The surface that the binder covers is made of strands and their connecting loops, with a little helix, and carries a mix of aromatic, proline, polar and charged side chains. It belongs to a MORN repeat variant from Lishizhenia, possibly one domain of a larger protein. The binder is a helical miniprotein of 64 residues. All structures and outcomes described here are computed, and none has been checked by experiment.

Target sequence: MKHLKFLTAVLLSTTLVACGSSDEKKENKTEEQSIDLASLPLKDTTDNNIYQEWYEGHKQIKIKGGLDKDGKRHGVWKFYDVDGKDRSITTYKNGLRHGHTVVYYPNGMLNYKGEYDNDSTVGEWKFYMPDGSISKIVNYDEEK

Starting binder sequence: DPILDNLEFLFAQVKSSTSLSPEDKLKYFKWIMDQLKMLDNVDEEEVKKLYGETLAEYERVKAQ

Folding the sequences together gives this model.
């Protein structure tokens, strides 16, 4: 659970295990982790309980979101494409999808949006074609 | 599941498209497969089926 800014801030003893980096490290540059990207974990949880997962190479965030006290997803979670564009934004409560969800196409246009009540689809869901036109609307409030 | 249904629809649209370049088709197929990996629904068998179909089509287009 700690490790957080250590990967973004500076040398803690572990950061300079990469002997080649310690030599210069006044530039204990943090965000790019100029030490040895191959040695950094692709999955990590910060001290303030934020989960982060990276694409291979550790240059682009893949998944980011908060955790509750039991380590379950909680709050707004964002998923990104390899080029840094948003892929999806979904709200969780104690490990279950609860609240709004929005998902995007690779071209950046809206794919769909809807709402969950503890992993159950509820309310109005709108799906779109890649050109932005409406594909379909489904309402899950009670009547099928 | 409306998300899985949407991914199935998108797969069919991309596969049959005559306006998308092969490179764009590969991008959409890979995106579909990534979305399928991130689903935490209970429809595991349907997810695996669509994933396999999408991968097969991805490889077919890539080999052209």
């Amino acid at each position: 659970m700690k490790h957080l800014k250590f990967l973004t801030a500076v040398l803690l003893s572990t950061t300079l295990v990469a002997c080649g980096s310690s030599d210069e490290k006044k530039e204990n540059k943090t965000e790019e982790q100029s030490i040895d990207l191959a040695s950094l974990p692709l999955k990590d949880t910060t001290d303030n309980n934020i989960y982060q997962e990276w694409y291979e190479g550790h240059k682009q965030i893949k998944i980011k979101g908060g955790l509750d006290k039991d380590g379950k997803r909680h709050g707004v979670w964002k998923f990104y494409d390899v080029d840094g564009k948003d892929r999806s934004i979904t709200t969780y409560k104690n490990g279950l999808r609860h609240g709004h969800t929005v998902v995007y196409y690779p071209n950046g246009m809206l794919n769909y949006k809807g709402e969950y009540d503890n992993d159950s689809t509820v309310g109005e869901w709108k799906f779109y074609m890649p050109d932005g036109s409406i594909s379909k609307i489904v309402n899950y409030d009670e009547e099928k | 599941d409306p998300i899985l249904d949407n991914l199935e629809f998108l797969f069919a649209q991309v596969k049959s498209s005559t306006s998308l370049s092969p490179e764009d088709k590969l991008k959409y197929f890979k995106w579909i497969m990534d979305q399928l990996k991130m689903l935490d629904n209970v429809d595991e068998e349907e997810v695996k089926k669509l994933y396999g179909e999408t991968l097969a089509e991805y490889e077919r287009v890539k080999a052209q």

Each trial makes one or two swaps in the baseline, the best design up to that point, and is compared with it. The first baseline is the starting binder, which cannot be placed reliably on the target.

## Trial 1: L20W

With L20W, in a binder loop, the modelled interaction gets stronger. The Leu20 design has no dependable position, whereas Trp20 rests against the target's Pro130. A broad indole ring stacks well with proline and plausibly helps locate the binder. L20W enters the baseline.

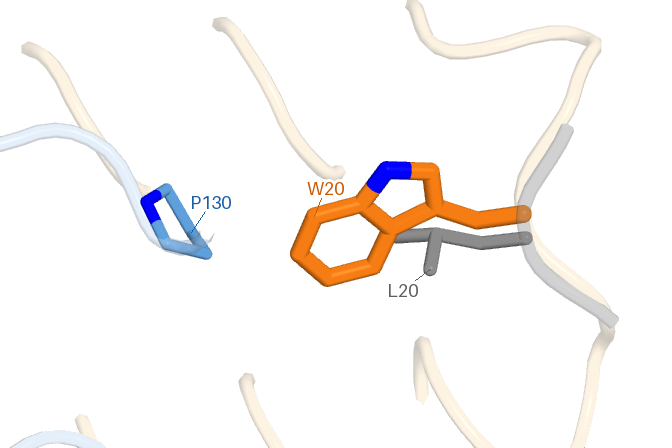
L20W beside target Pro130, with the old side chain in gray, the new one in orange and the target in blue. In every panel, a dashed line is a polar contact in that particular model; the text goes by what most predictions agree on, which may be fewer bonds.

## Trial 2: K48E

K48E, in the binder's third helix, is predicted to be harmless. Neither lysine nor glutamate keeps a contact with the target, which probably explains why reversing the charge matters so little. A hydrogen bond from binder Asn41 to target Asp119 disappears without evident cost. The baseline keeps Lys48.

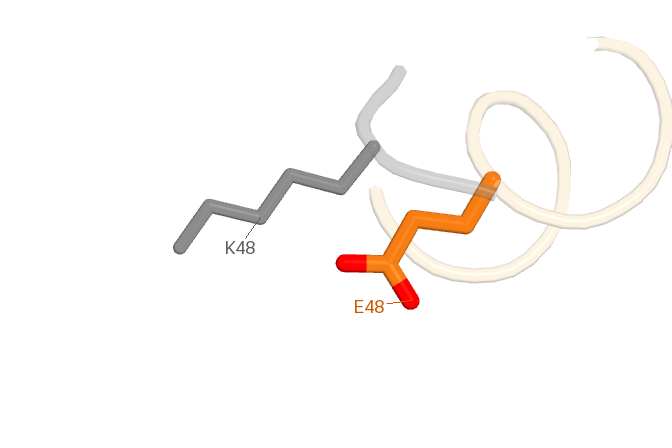
K48E, with no target residue near enough to draw.

## Trial 3: Q35E and M38G

Together, Q35E and M38G in the second helix leave predicted binding about the same. Gln35 only grazes the target's Arg87 and Val103, while Glu35 forms a salt bridge with Arg87. Gly38 gives up the methionine's contact with target Phe79. Elsewhere, binder Ile3 meets target Phe127, and binder Asp5 pairs with target Lys136. Gains and losses may cancel, and neither swap is kept.

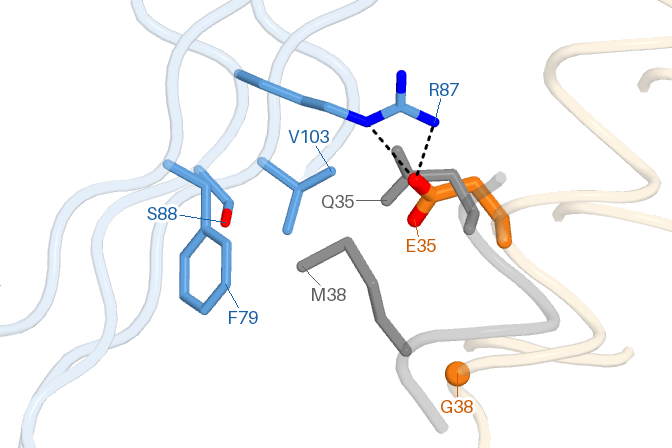
Q35E and M38G with target Phe79, Arg87, Ser88 and Val103.

## Trial 4: Q35E and D40Q

Pairing Q35E with the loop swap D40Q is predicted to be tolerated, with no clear gain. Glu35 again bridges to target Arg87, and Gln40 hydrogen bonds to target Arg97, where Asp40 has no lasting contact. However, binder Met38 leaves target Phe79, and the bond from binder Asn41 to target Asp119 is lost. The new polar contacts may merely offset these losses. The baseline stands.

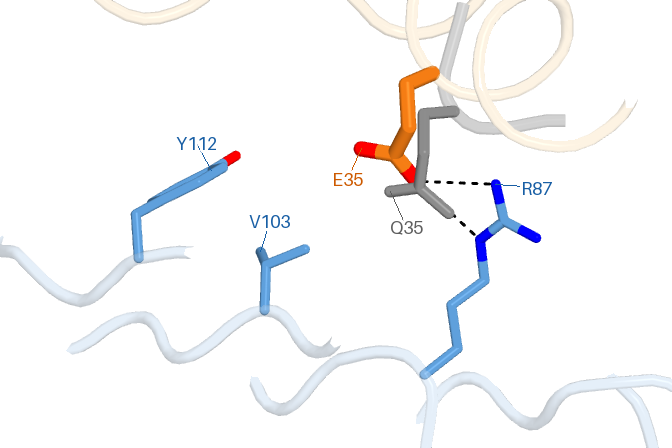
Q35E with target Arg87, Val103 and Tyr112.

## Trial 5: K27E and D40E

The design with K27E and D40E is expected to be a stronger binder. Position 27, in the second helix, lies against target Pro106 as either lysine or glutamate. Glu40, one methylene longer than the unengaged aspartate, reaches a salt bridge with target Arg97, although it also approaches the like charge of target Asp119. That bridge is a plausible source of the gain, but the effects of the two swaps cannot be separated. Both are carried forward.

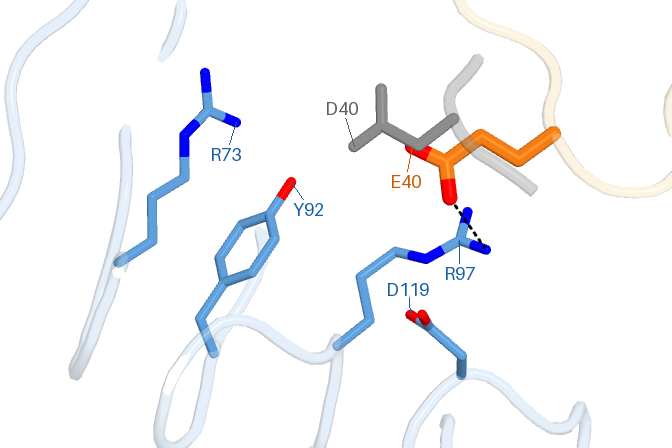
D40E with target Arg73, Tyr92, Arg97 and Asp119.

## Trial 6: G52S

G52S makes no appreciable difference to the modelled interaction. Like position 48, this site is in the third helix and has no persistent contact with the target, so the added hydroxyl appears to have nothing to offer the interface. Gly52 stays.

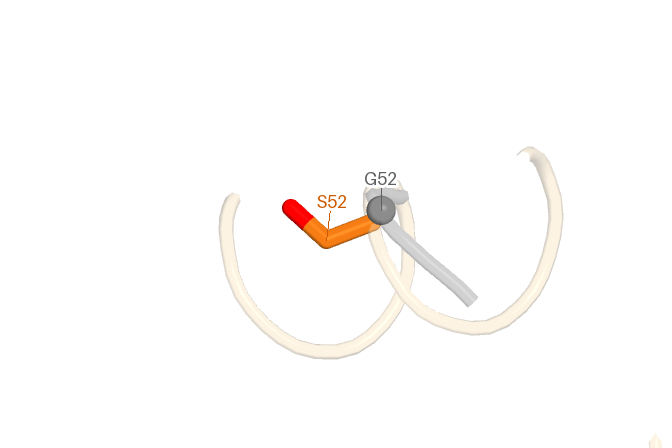
G52S, with no target residue within drawing range.

## Trial 7: L10Y

L10Y, in the first helix, is predicted to be highly damaging. Leu10 nestles against the target's Tyr105 and Pro130, but with tyrosine the binder no longer has a reliable placement. The large, rigid ring may not fit the space that leucine fills. Leu10 is retained.

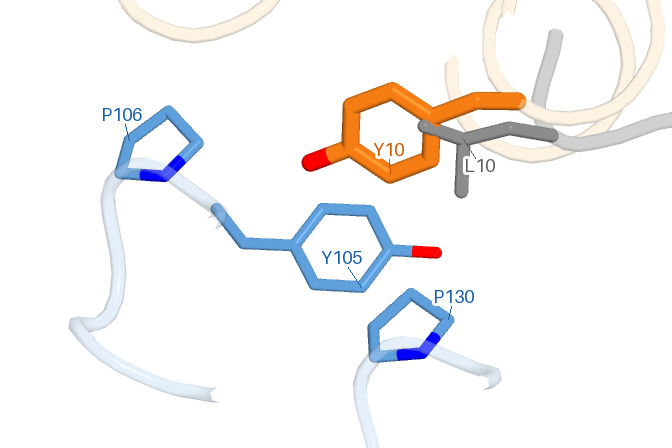
L10Y with target Tyr105, Pro106 and Pro130.

## Trial 8: L10N

L10N gives a much poorer predicted binder, and the position of the binder again becomes uncertain. Asparagine is close to leucine in size, so bulk cannot account for both results. Its polar amide is probably a poor partner for the rings of target Tyr105 and Pro130, suggesting that the site needs both a suitable shape and a nonpolar surface. The baseline is unchanged.

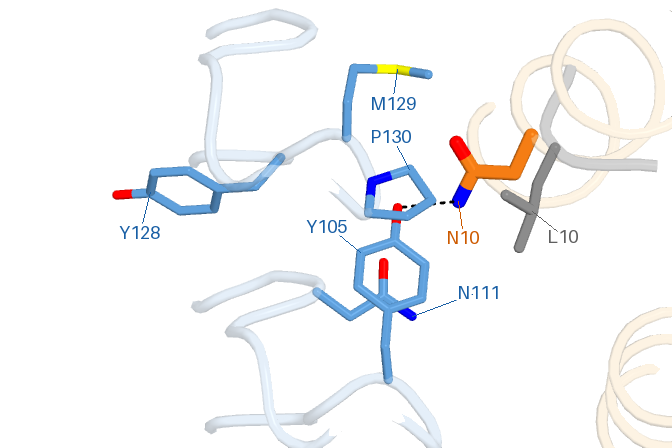
L10N with target Tyr105, Asn111, Tyr128, Met129 and Pro130.

## Trial 9: Y28Q

The modelled interaction gets far weaker with Y28Q in the second helix. Tyr28 lies against the target's Tyr105, Pro106 and Pro130 and hydrogen bonds to its Asn107. With glutamine, no trustworthy arrangement of the complex emerges. An amide can form hydrogen bonds but lacks the broad aromatic face, which probably matters on this cluster of rings. Tyr28 remains.

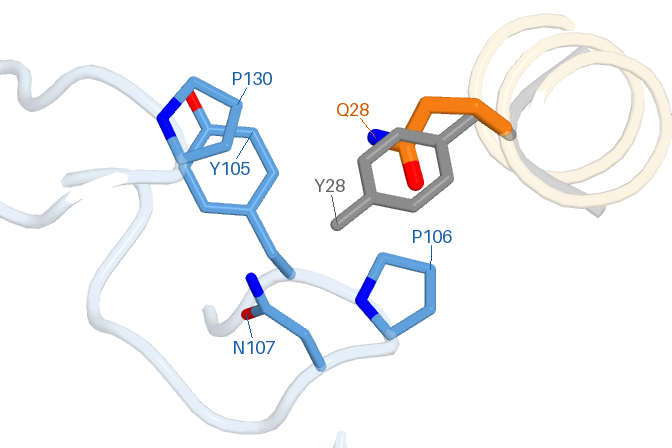
Y28Q with target Tyr105, Pro106, Asn107 and Pro130.

## Trial 10: D34F

D34F, also in the second helix, is predicted to be harmful. Asp34 forms a salt bridge with target Arg87, whereas Phe34 leans on target Lys62. The bridge from binder Glu40 to target Arg97 is lost as well. The new nonpolar contact seems insufficient to replace charge pairing on this basic patch, and the swap is dropped.

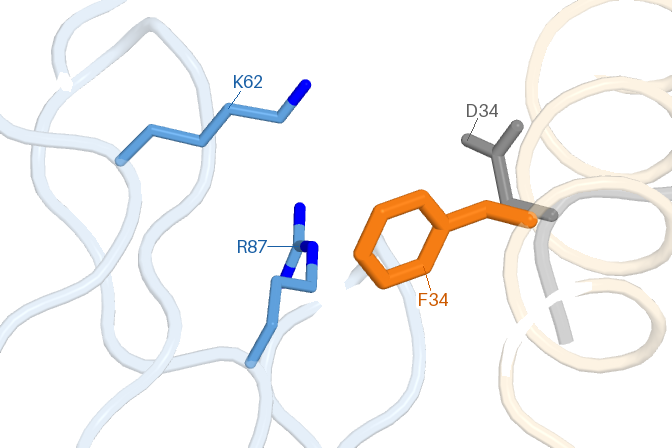
D34F with target Lys62 and Arg87.

## Trial 11: N6S

With N6S in the first helix, the design is expected to be a weaker binder. Asn6 hydrogen bonds to target Asn111 and sits against target Phe127. Serine keeps the ring contact but loses the bond, probably because it is too short. The baseline keeps Asn6.

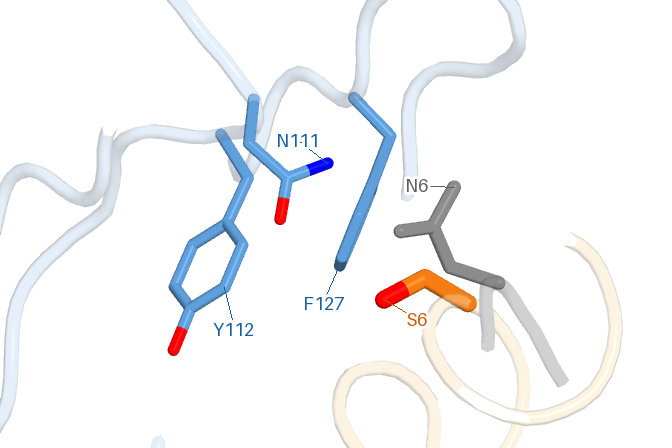
N6S with target Asn111, Tyr112 and Phe127.

## Trial 12: N6L

N6L is predicted to be very harmful. The binder loses its well-defined placement, so leucine's own contacts cannot be read. Although a nonpolar group might seem suited to target Phe127, leucine cannot hydrogen bond to target Asn111 and may leave that amide covered without a partner. The swap is not adopted.

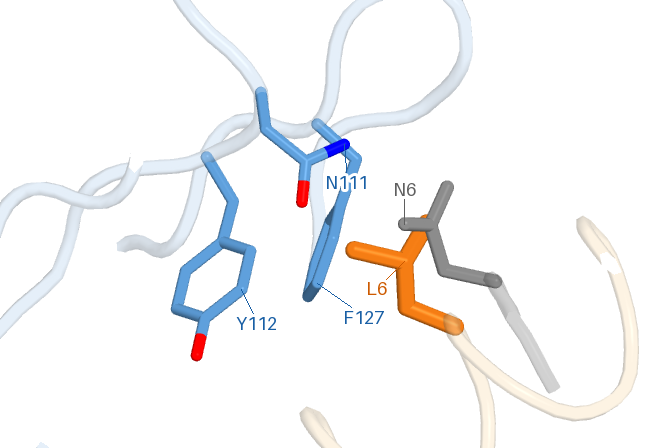
N6L with target Asn111, Tyr112 and Phe127.

## Trial 13: P2E and N6R

Combining P2E and N6R in the first helix makes the modelled interaction much weaker. In the baseline, Pro2 rests on the target's Phe127 and Tyr140, and Asn6 contacts its Asn111 and Phe127. The variant has no dependable binding geometry. Both swaps bring charge to an aromatic patch, and either or both could be responsible. Neither is kept.

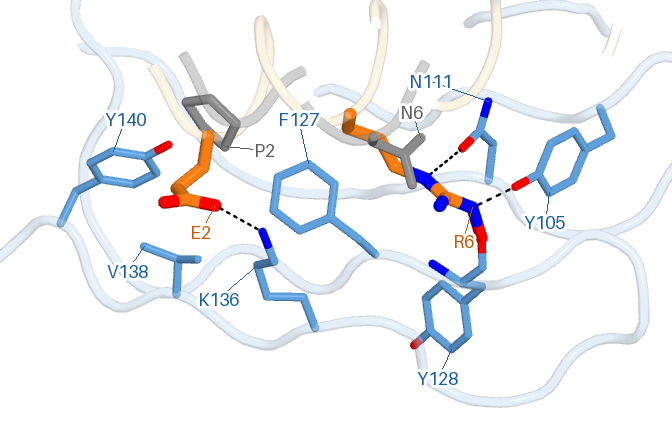
P2E and N6R with target Tyr105, Asn111, Phe127, Tyr128, Lys136, Val138 and Tyr140.

## Trial 14: E27D and Q35R

E27D with Q35R yields a poorer predicted binder. The shorter Asp27 only brushes target Pro106, against which Glu27 fits closely. Arg35 makes more contact than glutamine does, lying along target Val103 and hydrogen bonding to target Tyr112. Looser packing at 27 or a positive charge near target Arg87 might outweigh those additions, but this pair cannot show which. The baseline stands.

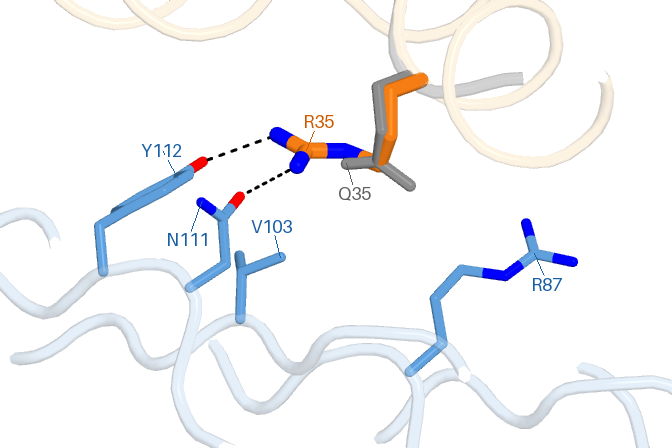
Q35R with target Arg87, Val103, Asn111 and Tyr112.

## Trial 15: N6M

N6M is predicted to be severely damaging. Methionine offers no substitute for asparagine's bond to target Asn111, and the binder cannot be positioned with confidence. Its flexibility does not avoid the problem seen with leucine. Taken together, the variants at position 6 suggest a site for a compact polar residue, and Asn6 is retained.

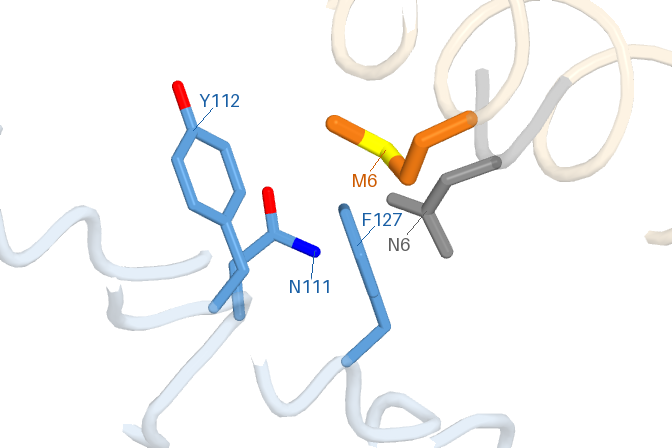
N6M with target Asn111, Tyr112 and Phe127.

## Trial 16: P2I

With P2I, the design is expected to be a much stronger binder. Ile2 preserves proline's contacts with target Phe127 and Tyr140 and also reaches target Val138. The branched hydrocarbon probably covers this nonpolar patch more fully. Binder Leu10 loses touch with target Pro130, but any cost is outweighed. P2I joins the baseline.

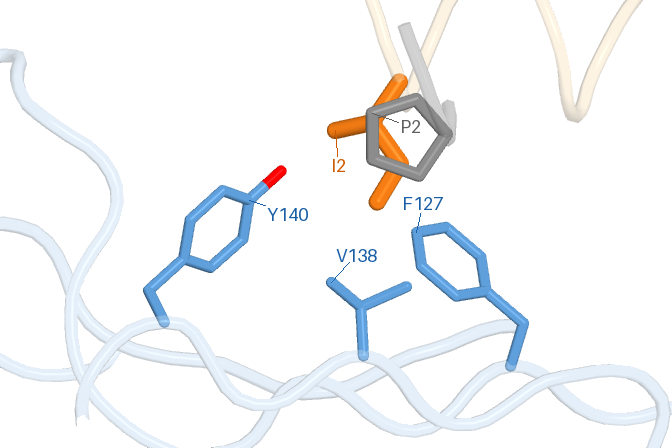
P2I with target Phe127, Val138 and Tyr140.

## Trial 17: Q35E and E40D

The combination of Q35E and E40D is a far poorer predicted binder. In the current baseline, Glu40 forms a salt bridge with target Arg73, hydrogen bonds to Tyr92 and lies along Arg97, close to the like-charged Asp119. Asp40 only skims Arg97. Glu35 bridges to target Arg87, but binder Asp34 loses its own bridge to that arginine, and binder Trp31 loses its packing and backbone hydrogen bond with target Tyr104.

Because Q35E is tolerated in earlier pairs, the shortened side chain at 40 is a reasonable suspect, although competition for Arg87 could also contribute. Neither swap is tested alone, and neither is kept.

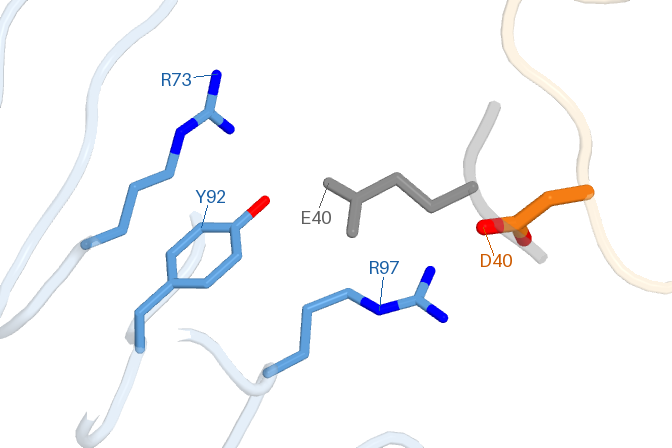
E40D with target Arg73, Tyr92 and Arg97.

## Trial 18: L10I

L10I is predicted to be harmless. Isoleucine sits against target Tyr105 as leucine does, while binder Ile2 trades target Val138 for Trp125. Unlike tyrosine and asparagine, it preserves both the size and the aliphatic character of leucine, which probably explains the tolerance. With no clear gain, Leu10 stays.

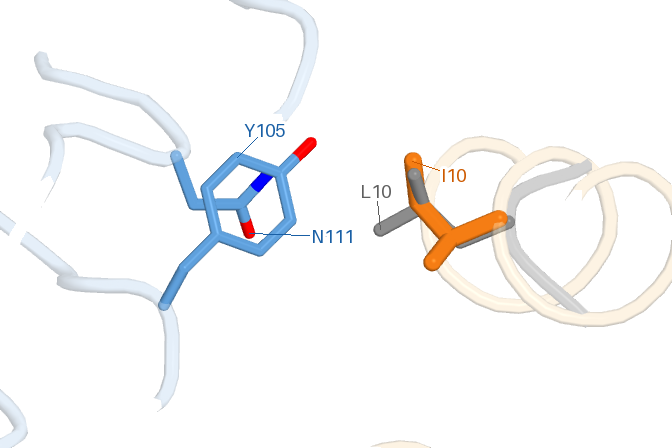
L10I with target Tyr105 and Asn111.

## Trial 19: F9W

The modelled interaction gets much weaker with F9W in the first helix. Both phenylalanine and tryptophan lie against target Met129, so the contacts do not explain the drop. The larger ring may fit less well, but that is conjecture. Phe9 is retained.

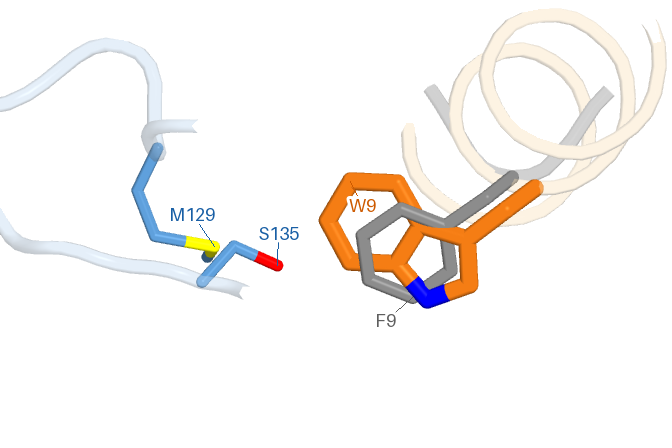
F9W with target Met129 and Ser135.

## The resulting design

The best design is the baseline set in trial 16, carrying P2I, L20W, K27E and D40E. It is a far better predicted binder than the start, and its interface is modelled with confidence.

Final binder sequence: DIILDNLEFLFAQVKSSTSWSPEDKLEYFKWIMDQLKMLENVDEEEVKKLYGETLAEYERVKAQ

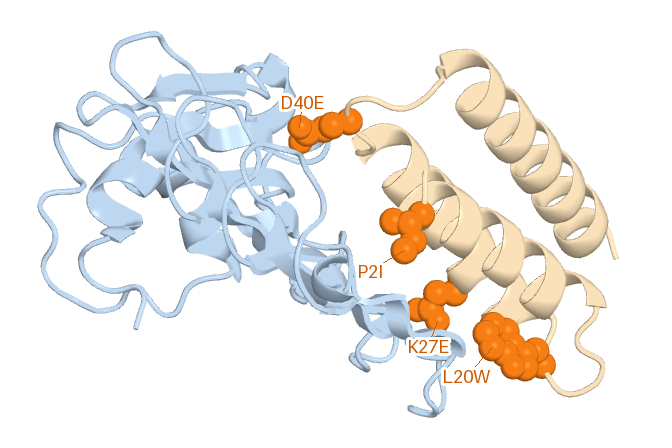
The final complex, with the target in pale blue, the binder in pale orange and the side chains that differ from the start as orange spheres.

## What the predictions favor

The predictions favor nonpolar coverage of the target's aromatic and proline rings. In the binder's first helix, Ile2 covers target Phe127, Val138 and Tyr140, and Ile3 meets Tyr112 and Trp125. Position 9 prefers phenylalanine to tryptophan against target Met129, and position 10 accepts leucine or isoleucine against Tyr105. Position 6 does best as asparagine, although in the final model it shows only the contact with target Phe127, so the bond to Asn111 may not be the whole explanation.

Around the target's stretch from Tyr104 to Asn107 and its Pro130, the favored binder residues are aromatic: Trp20, Tyr28 and Trp31, the last supported by its contacts and never swapped. Binder Glu27 also rests on target Pro106. The target's arginines appear to suit acidic partners with the right reach, namely Asp34 for Arg87 and Glu40 for the site formed by Arg73, Tyr92 and Arg97, though the evidence at 27 and 40 comes from paired swaps. Binder Met38 and Asn41 add contacts that some variants lose without a net cost, and positions 48 and 52 appear indifferent to the swaps tried.

The predictions argue against serine, leucine or methionine at 6, tryptophan at 9, tyrosine or asparagine at 10, and removing the ring at 28 or the acid at 34. Less directly, they also disfavor charge at 2 and 6 together, and shortening the glutamates at 27 or 40.